# Substitutions in a minibinder against an Aeromicrobium anti-sigma factor antagonist

The target was an anti-sigma factor antagonist from Aeromicrobium, possibly one domain of it.

Target sequence: MFEIGVDRVEGATVLQPRGRLTMASAGAFRDAVTTALHAGDQLVVIDLAGLAFIDSSGLGALAGAQRIAHAGDVPLRVCGASDQVRLAMELTNLDDLLQPFVTVDAALDAR

Starting binder: SVSEERHIRILRRRLAAIPGLTPEERREAARAIARFARLMREAQESGDPDAYKAELERSFDALIELLTRHA

Co-folded model of the target and the binder:
């Protein structure tokens, strides 16, 4: 099962996807990101700590989220990636693009 | 290219660091890494990366699932 937690913290939206980010869940993820980017907050943070798995479709969804955020001048930060997710990001150079933080607090404090 | 060689070295280093794999499991993962590397090279040499996109994605996904099984 794929779920997305949403929390609002001091002008930022924190998204917490849980489970597997794949072709089956990419749509729900993209919808949540789009909603967060239109909420008017100064920052969107994606906390990947609950994500047990990501594949090529999920990585595409993450890259797409960054592209949309950049076009809208809303910073997008990611944090908390597990070993599997970190490996997947490194293999696609998405870690260079996203420059992930270790924790949600670190991502929020870098404002 | 150089970027592809770096990624393959990272994968092999990560595989070597997974504790508790049987020799058979290590060989299976090594074969998956080699297949991915060959596909990346073929896609680059073909000059038509779109023709290889689906196969590369499937190979990548299979490799990631294999390495995740032991997390």
């Amino acid at each position: 099962m794929f779920e997305i937690g949403v929390d609002r913290v001091e002008g930022a939206t924190v998204l917490q996807p849980r489970g597997r980010l794949t072709m089956a869940s990419a749509g729900a993820f993209r919808d949540a990101v789009t909603t967060a980017l239109h909420a008017g907050d100064q920052l969107v943070v994606i906390d990947l700590a609950g994500l047990a798995f990501i594949d090529s479709s999920g990585l595409g969804a993450l890259a797409g989220a960054q592209r949309i955020a950049h076009a809208g001048d809303v910073p997008l930060r990611v944090c908390g990636a597990s070993d599997q997710v970190r490996l997947a990001m490194e293999l696609t150079n998405l870690d260079d693009l996203l420059q992930p933080f270790v924790t949600v607090d670190a991502a929020l404090d870098a404002r | 290219s150089v970027s592809e060689e770096r990624h393959i070295r990272i994968l092999r280093r990560r595989l070597a660091a997974i504790p508790g794999l049987t020799p058979e499991e290590r060989r299976e993962a090594a074969r998956a890494i080699a297949r991915f590397a060959r596909l990346m090279r073929e896609a680059q040499e073909s000059g038509d990366p779109d023709a290889y996109k689906a196969e590369l994605e499937r190979s990548f996904d299979a490799l990631i699932e294999l390495l995740t099984r032991h997390a």

Every structure and binding effect described here was computed, and none was measured.

## Round 1: Phe60Tyr + Glu65Lys

Phe60, on the binder's third helix, sat among the target's Asp55, Ser56, Leu59, Ala88, Leu91 and Thr92, while Glu65 only grazed the target's Phe53. With both substitutions, the predicted hold on the target loosened. The variant could not be placed reliably. A hydroxyl in a largely nonpolar pocket may have been costly, but so may the charge reversal.

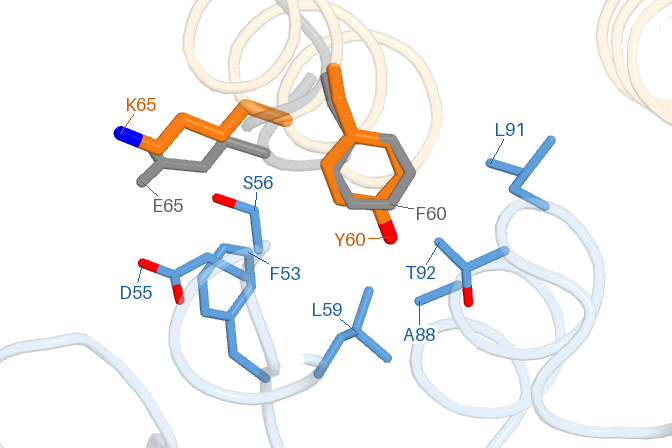
Phe60Tyr + Glu65Lys near the target's Phe53, Leu59 and Leu91, with old side chains gray, new ones orange and target residues blue. Throughout, dashed lines are the polar contacts of just the one model drawn; only those that persist from model to model count as bonds in the text.

## Round 2: Leu11Ile + Glu57Tyr

Leu11, on the binder's first helix, lay against the target's Leu87 and Leu91, and Glu57, on the third, against its Ser56. This pair was predicted to hurt binding. Again no dependable complex emerged, leaving open whether the altered branching or the bulky ring was responsible.

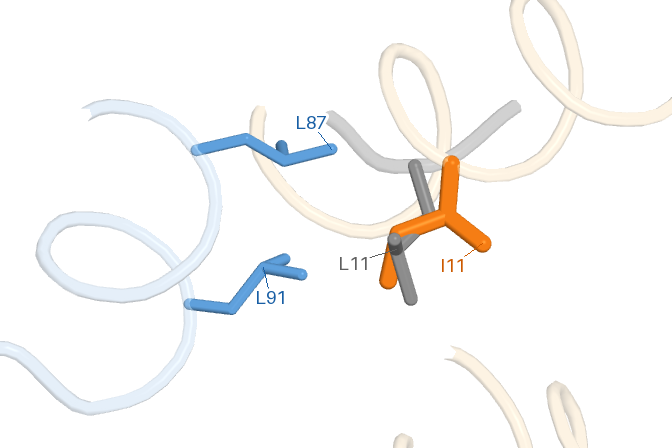
Leu11Ile beside the target's Leu87 and Leu91.

## Round 3: His7Val + Ile64Tyr + Glu65Arg

The binder's His7 hydrogen-bonded to the target's Asn93, Ile64 touched its Phe53 and Ala88, and Glu65 brushed Phe53. Computed binding moved downward, and the starting design remained the running best. The binding geometry was uncertain, though valine could not have kept histidine's side-chain hydrogen bond.

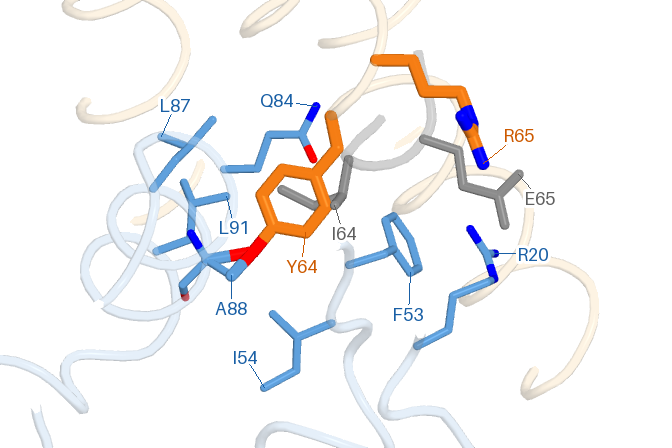
Ile64Tyr + Glu65Arg near the target's Arg20, Phe53 and Ala88.

## Round 4: Glu57Asp + Glu65Ala

Here the binder's Glu57, resting on the target's Ser56, was shortened, and Glu65, at the edge of the target's Phe53, was cut back to a methyl group. The variant was expected to keep roughly the affinity of the running best, and was not adopted. Asp57 still reached Ser56, while Ala65 made no lasting contact. Neither long side chain seemed essential at this stage.

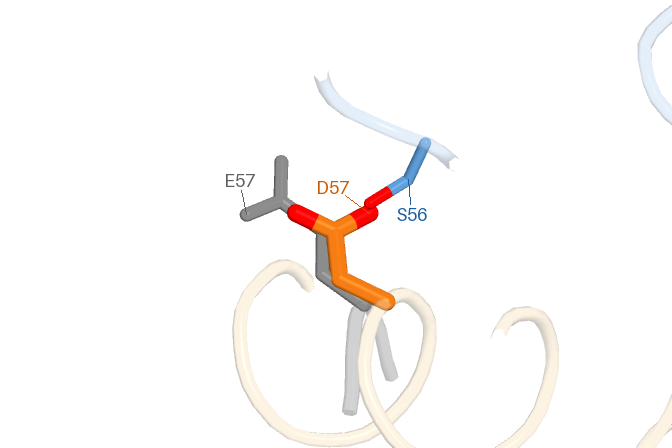
Glu57Asp beside the target's Ser56.

## Round 5: Glu57Asp + Thr68Asp

The same shortening beside the target's Ser56 was paired with a substitution at the binder's Thr68, which touched the target's Phe53 and Gln84. This binder was predicted to grip far better and became the running best.

Asp68 stayed against Phe53 and formed a salt bridge with the target's Arg20, while Asp57 kept its contact. The binder's Leu11 slipped off the target's Leu87. Since Asp57 had appeared in the neutral pair of round 4, the salt bridge was the likelier source of the gain, although Asp68 was never tested alone.

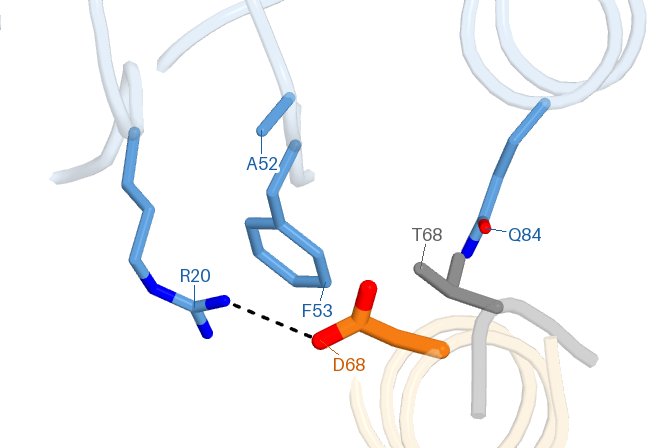
Thr68Asp among the target's Arg20, Phe53 and Gln84.

## Round 6: Leu11Ile + Ala71Ile

The binder's Leu11 now leaned only on the target's Leu91, and its terminal Ala71 had no regular partner. With two isoleucines, the modelled hold weakened. Ile11 still met Leu91 and Ile71 found nothing, so the contacts did not explain the loss. Both variants carrying Ile11 had fared worse, perhaps because beta-branching suits a helix less well.

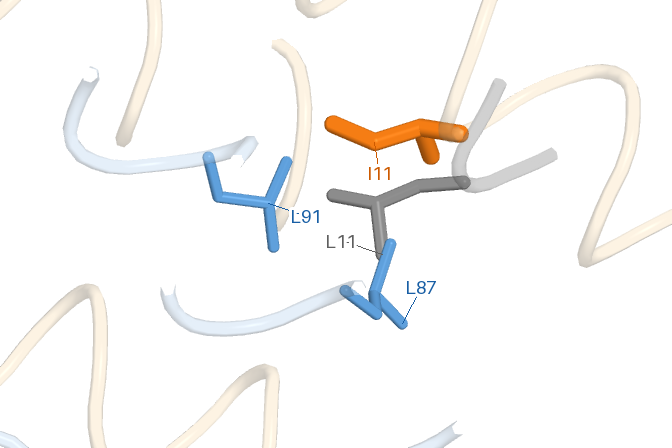
Leu11Ile with the target's Leu87 and Leu91.

## Round 7: His7Lys

In the running best, the binder's His7 lay against the target's Leu91 and hydrogen-bonded to the backbone of its Glu90. Lysine was predicted to help binding and was carried forward.

Lys7 kept the Leu91 contact and hydrogen-bonded to the target's Leu91 backbone and Asn93. This lone substitution owned the gain, probably because a flexible hydrocarbon stem could cover the leucine while delivering an amine to acceptors at the end of the target's helix.

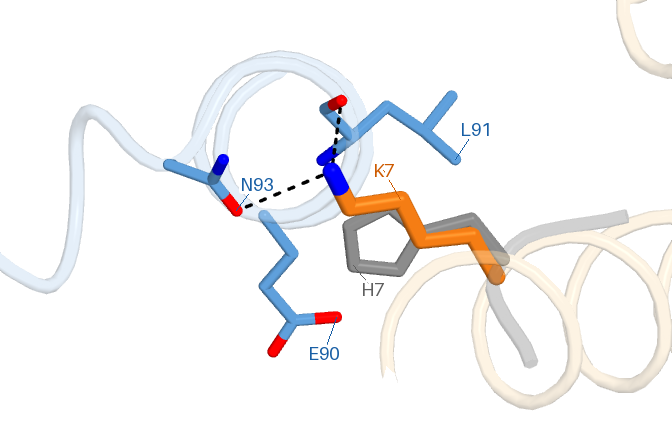
His7Lys near the target's Glu90, Leu91 and Asn93.

## Round 8: Arg14Val + Asp50Pro + Phe60Leu

The binder's Arg14 rested on the target's Leu87, Asp50 lay away from the interface, and Phe60 filled its pocket. Predicted binding went sharply downward. Val14 lost touch with the target, Pro50 made no contact, and Leu60 retained only the target's Ser56 and Leu91. An underfilled pocket was a plausible cause, but the shorter residue at 14 or a proline in the third helix could have contributed.

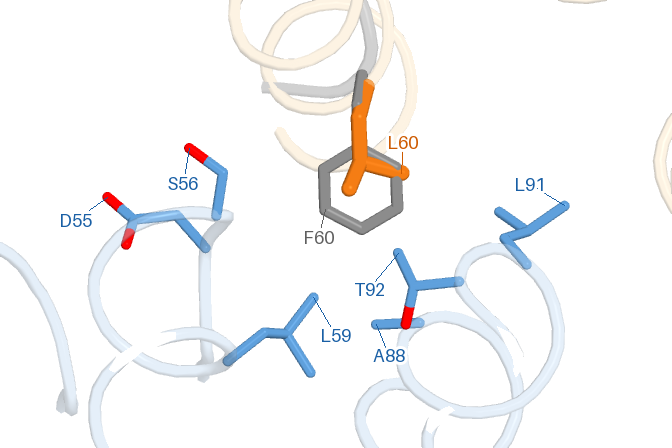
Phe60Leu amid the target's Ser56, Leu59, Ala88, Leu91 and Thr92.

## Round 9: Arg6Leu + Ile10Thr + Leu67Glu

These binder residues were all peripheral: Arg6 skimmed the target's Glu90, Leu67 its Leu87, and Ile10 both. The variant was expected to lose much of its affinity, and had no trustworthy placement on the target. Making two hydrophobic residues polar may have disturbed the binder's own helix packing, but such faint contacts offered little explanation.

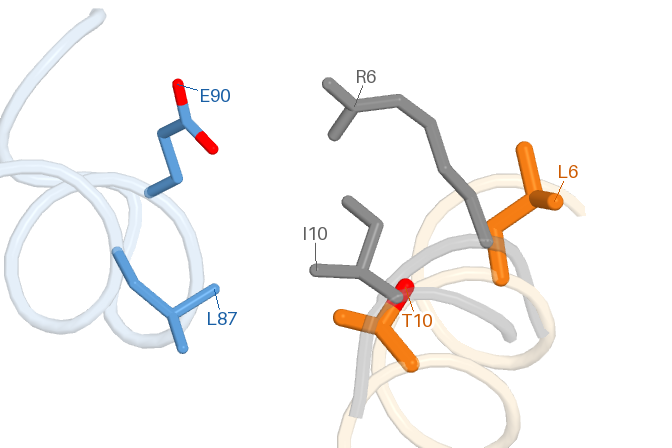
Arg6Leu + Ile10Thr near the target's Leu87 and Glu90.

## Round 10: Arg14Val + Asp68Asn

The binder's Arg14 lay along the target's Leu87, and Asp68 paired with its Arg20 while touching Phe53. In the model, this binder gripped far worse. Val14 reached Leu87 this time and Asn68 kept Phe53, but the salt bridge at 68 was gone, even though the binder's Glu65 picked up Arg20. That argued for a charge at 68, with the caveat that Val14 also featured in round 8's large loss.

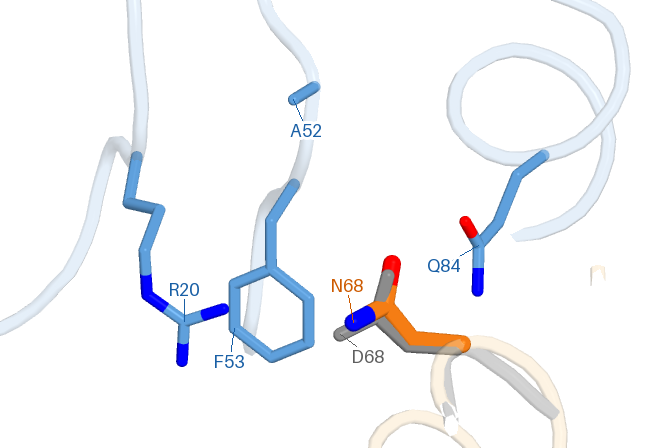
Asp68Asn near the target's Arg20 and Phe53.

## Round 11: Ser3Asp + Ala29Ile + Phe36Trp

Neither Ser3, on the binder's first helix, nor Ala29 and Phe36, on its second, had a steady partner on the target. With all three replaced, the predicted hold tightened, giving a new running best.

Asp3 hydrogen-bonded to the target's Asn93, and the larger ring of Trp36 reached its Leu91. Ile29 stayed out of contact, and the binder's Phe60 drew away from the target's Asp55. Extending the interface around Leu91 and Asn93 probably helped, though no single substitution could be credited.

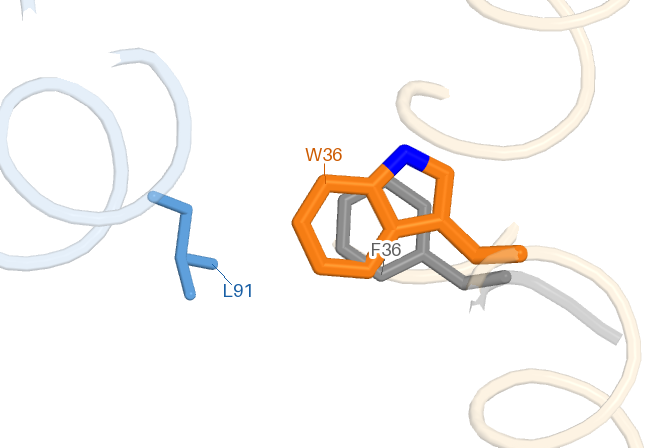
Phe36Trp beside the target's Leu91.

## Round 12: Asp57Glu + Asp61His

The binder's Asp57 touched the target's Ser56. Asp61 hydrogen-bonded to that serine's side chain and backbone, despite lying against the target's like-charged Asp55. The pair was computed to hurt binding badly.

Glu57 kept its contact. His61 met the target's Phe53 and hydrogen-bonded to Asp55 but abandoned Ser56, and the binder's Asp68 lost its bridge to Arg20. The ring had apparently traded away more useful interactions than it made.

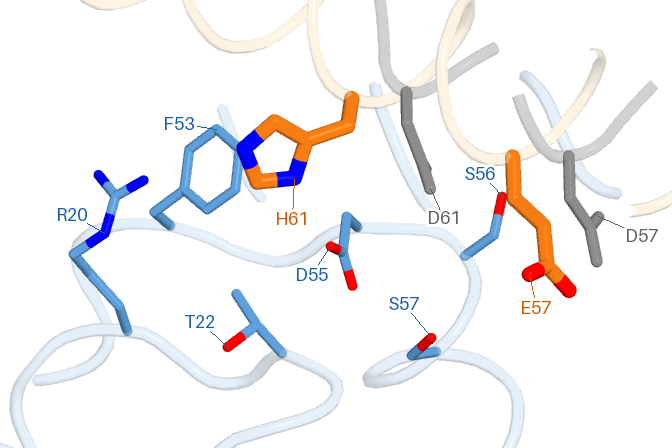
Asp57Glu + Asp61His near the target's Phe53, Asp55 and Ser56.

## Round 13: Asp61Glu

This substitution added one methylene to the binder's Asp61, the hydrogen-bonding partner of the target's Ser56. Predicted binding fell steeply. Glu61 remained beside the target's Asp55 and still bonded to the serine side chain, but missed its backbone, and the binder's Phe60 also left Ser56. With charge unchanged, the extra length was the likely problem.

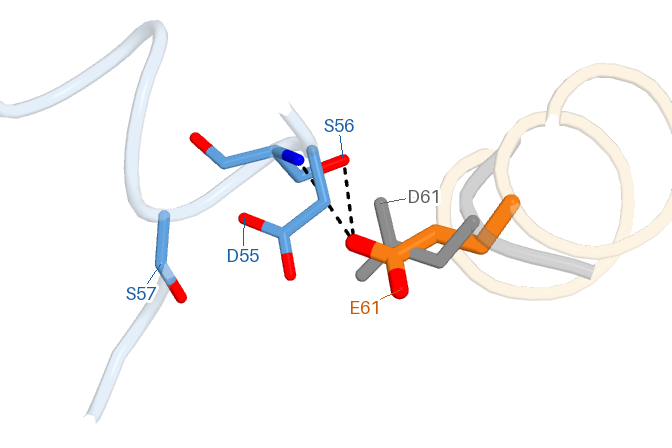
Asp61Glu beside the target's Asp55 and Ser56.

## Round 14: Ile64Tyr + Glu65Arg

The binder's Ile64 and Glu65 both touched the target's Phe53, and Glu65, near its Asp55, now also bridged to Arg20. The variant was predicted to lose a great deal of affinity.

Tyr64 spread across the target's Phe53, Ile54, Gln84 and Ala88, hydrogen-bonding to the Gln84 backbone. However, Arg65 kept only Phe53, and Arg20 lost its bridges to both 65 and 68. The binder's Phe60 and Asp61 also shed contacts. Added bulk and reversed charge may have displaced the helix, outweighing the tyrosine's new contacts.

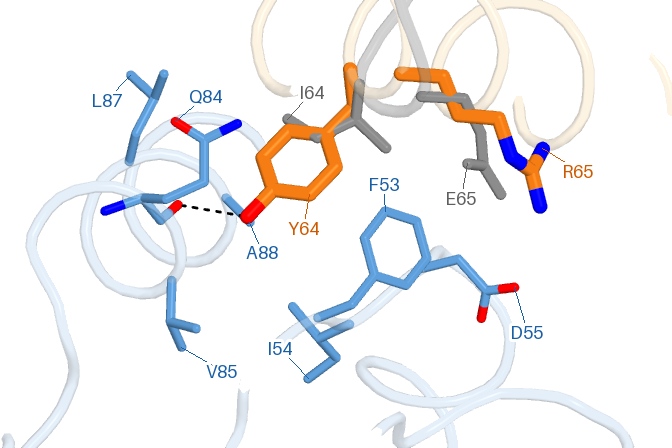
Ile64Tyr + Glu65Arg near the target's Phe53, Ile54, Gln84 and Ala88.

## Round 15: Trp36Leu + Phe60His

The binder's Trp36 and Phe60 both met the target's Leu91, with Phe60 also reaching Ser56, Leu59, Ala88 and Thr92. With both replaced, the computed grip was far worse.

Leu36 hardly reached Leu91, and His60 kept only Leu91 and Thr92. The first helix's contacts shifted too: Asp3 released the target's Asn93, Lys7 switched its backbone bond from Leu91 to Glu90, and Leu11 regained Leu87. Smaller side chains, one of them polar, probably covered this hydrophobic surface poorly.

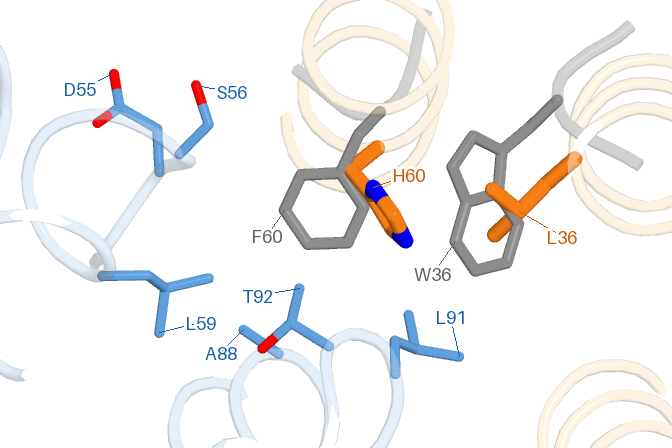
Trp36Leu + Phe60His around the target's Leu59, Leu91 and Thr92.

## Round 16: Phe60Ile + Ile64Lys + Glu65His

On the binder's third helix, Phe60 occupied the pocket, Ile64 touched the target's Phe53, and Glu65 paired with its Arg20. The predicted hold loosened greatly, and no credible complex was obtained. Losing an aromatic ring, a nonpolar contact and an acid together left the blame undivided.

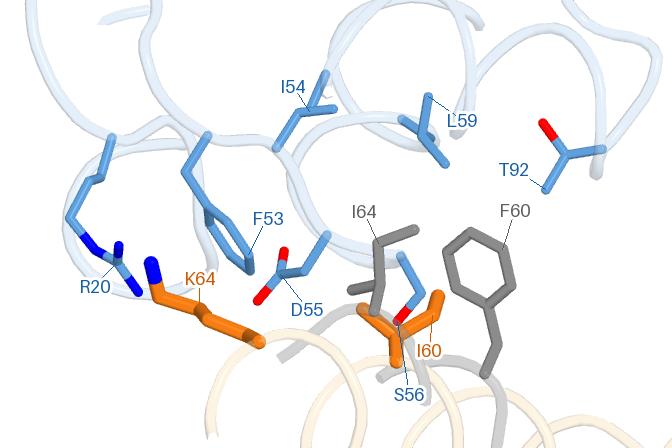
Phe60Ile + Ile64Lys, laid onto the earlier design's pose, near the target's Phe53, Ser56 and Leu59.

## Round 17: Ala17Ser

Ala17, on the binder's first helix, made no sustained contact with the target. Serine was predicted neither to help nor to hurt appreciably, and was not kept. It too stayed clear of the target, presumably leaving its hydroxyl nothing to contribute.

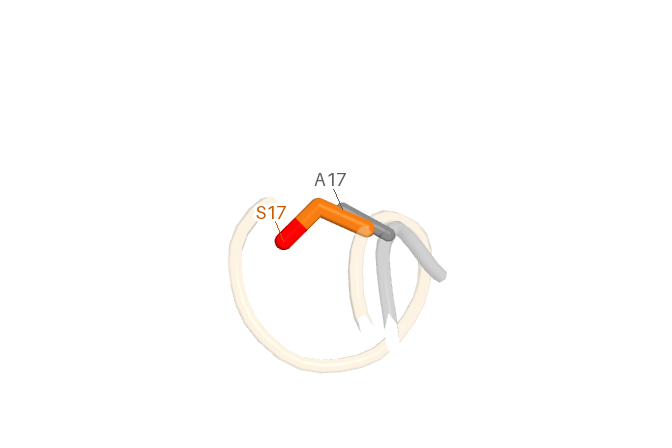
Ala17Ser, with no target residue close enough to draw.

## Round 18: Asp61Asn

The binder's Asp61, bonded to the target's Ser56 and next to its Asp55, was replaced by an amide of similar size. Computed binding showed no clear movement, so the running best stood. Asn61 preserved the bonds to the serine's side chain and backbone and removed the like-charge pairing. Taken with rounds 12 and 13, this suggested that reach mattered more here than charge.

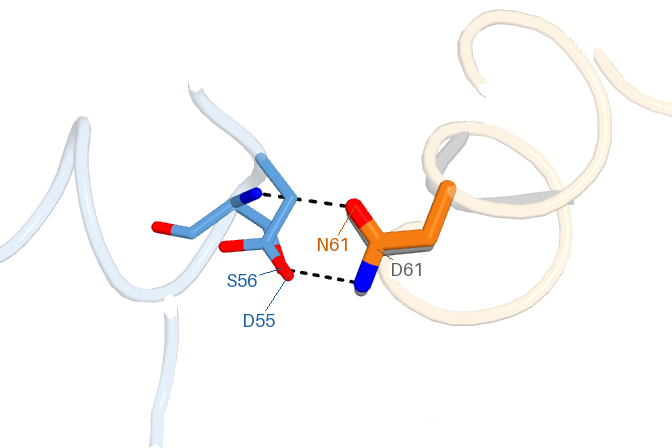
Asp61Asn beside the target's Asp55 and Ser56.

## The final design

The best design overall came from round 11 and carried Ser3Asp + His7Lys + Ala29Ile + Phe36Trp + Glu57Asp + Thr68Asp. It was predicted to bind far better than the start, with a confidently modelled interface.

Final binder: SVDEERKIRILRRRLAAIPGLTPEERREIARAIARWARLMREAQESGDPDAYKAELDRSFDALIELLDRHA

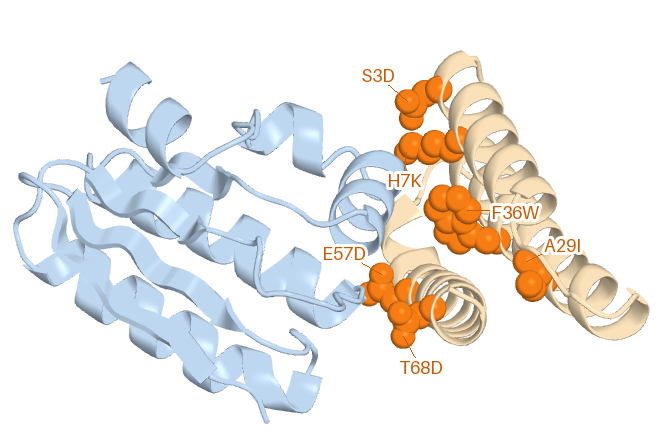
The final complex, with the target pale blue, the binder pale orange and side chains that differ from the start as orange spheres.

## What this target wants from a binder

The predictions favored nonpolar cover for the target's Leu59, Ala88, Leu91 and Thr92, centered on the binder's Phe60. Leu11 and Trp36 flanked the target's Leu91, Arg14 lay on its Leu87, and Ile64 met its Phe53. Every variant replacing Phe60 fared worse, though each carried other substitutions.

Around that patch, they favored precisely placed polar groups on the binder: lysine at 7 for the target's Leu91 backbone and Asn93, possibly aided by Asp3; aspartate or asparagine at 61 for its Ser56; and an acid at 68, joined by Glu65, for its Arg20.

The clearest thing to avoid was a longer side chain at binder position 61. Less certainly, because they came in combinations, the predictions disfavored isoleucine at 11, valine at 14, tyrosine or lysine at 64, a positive charge at 65 and loss of the charge at 68.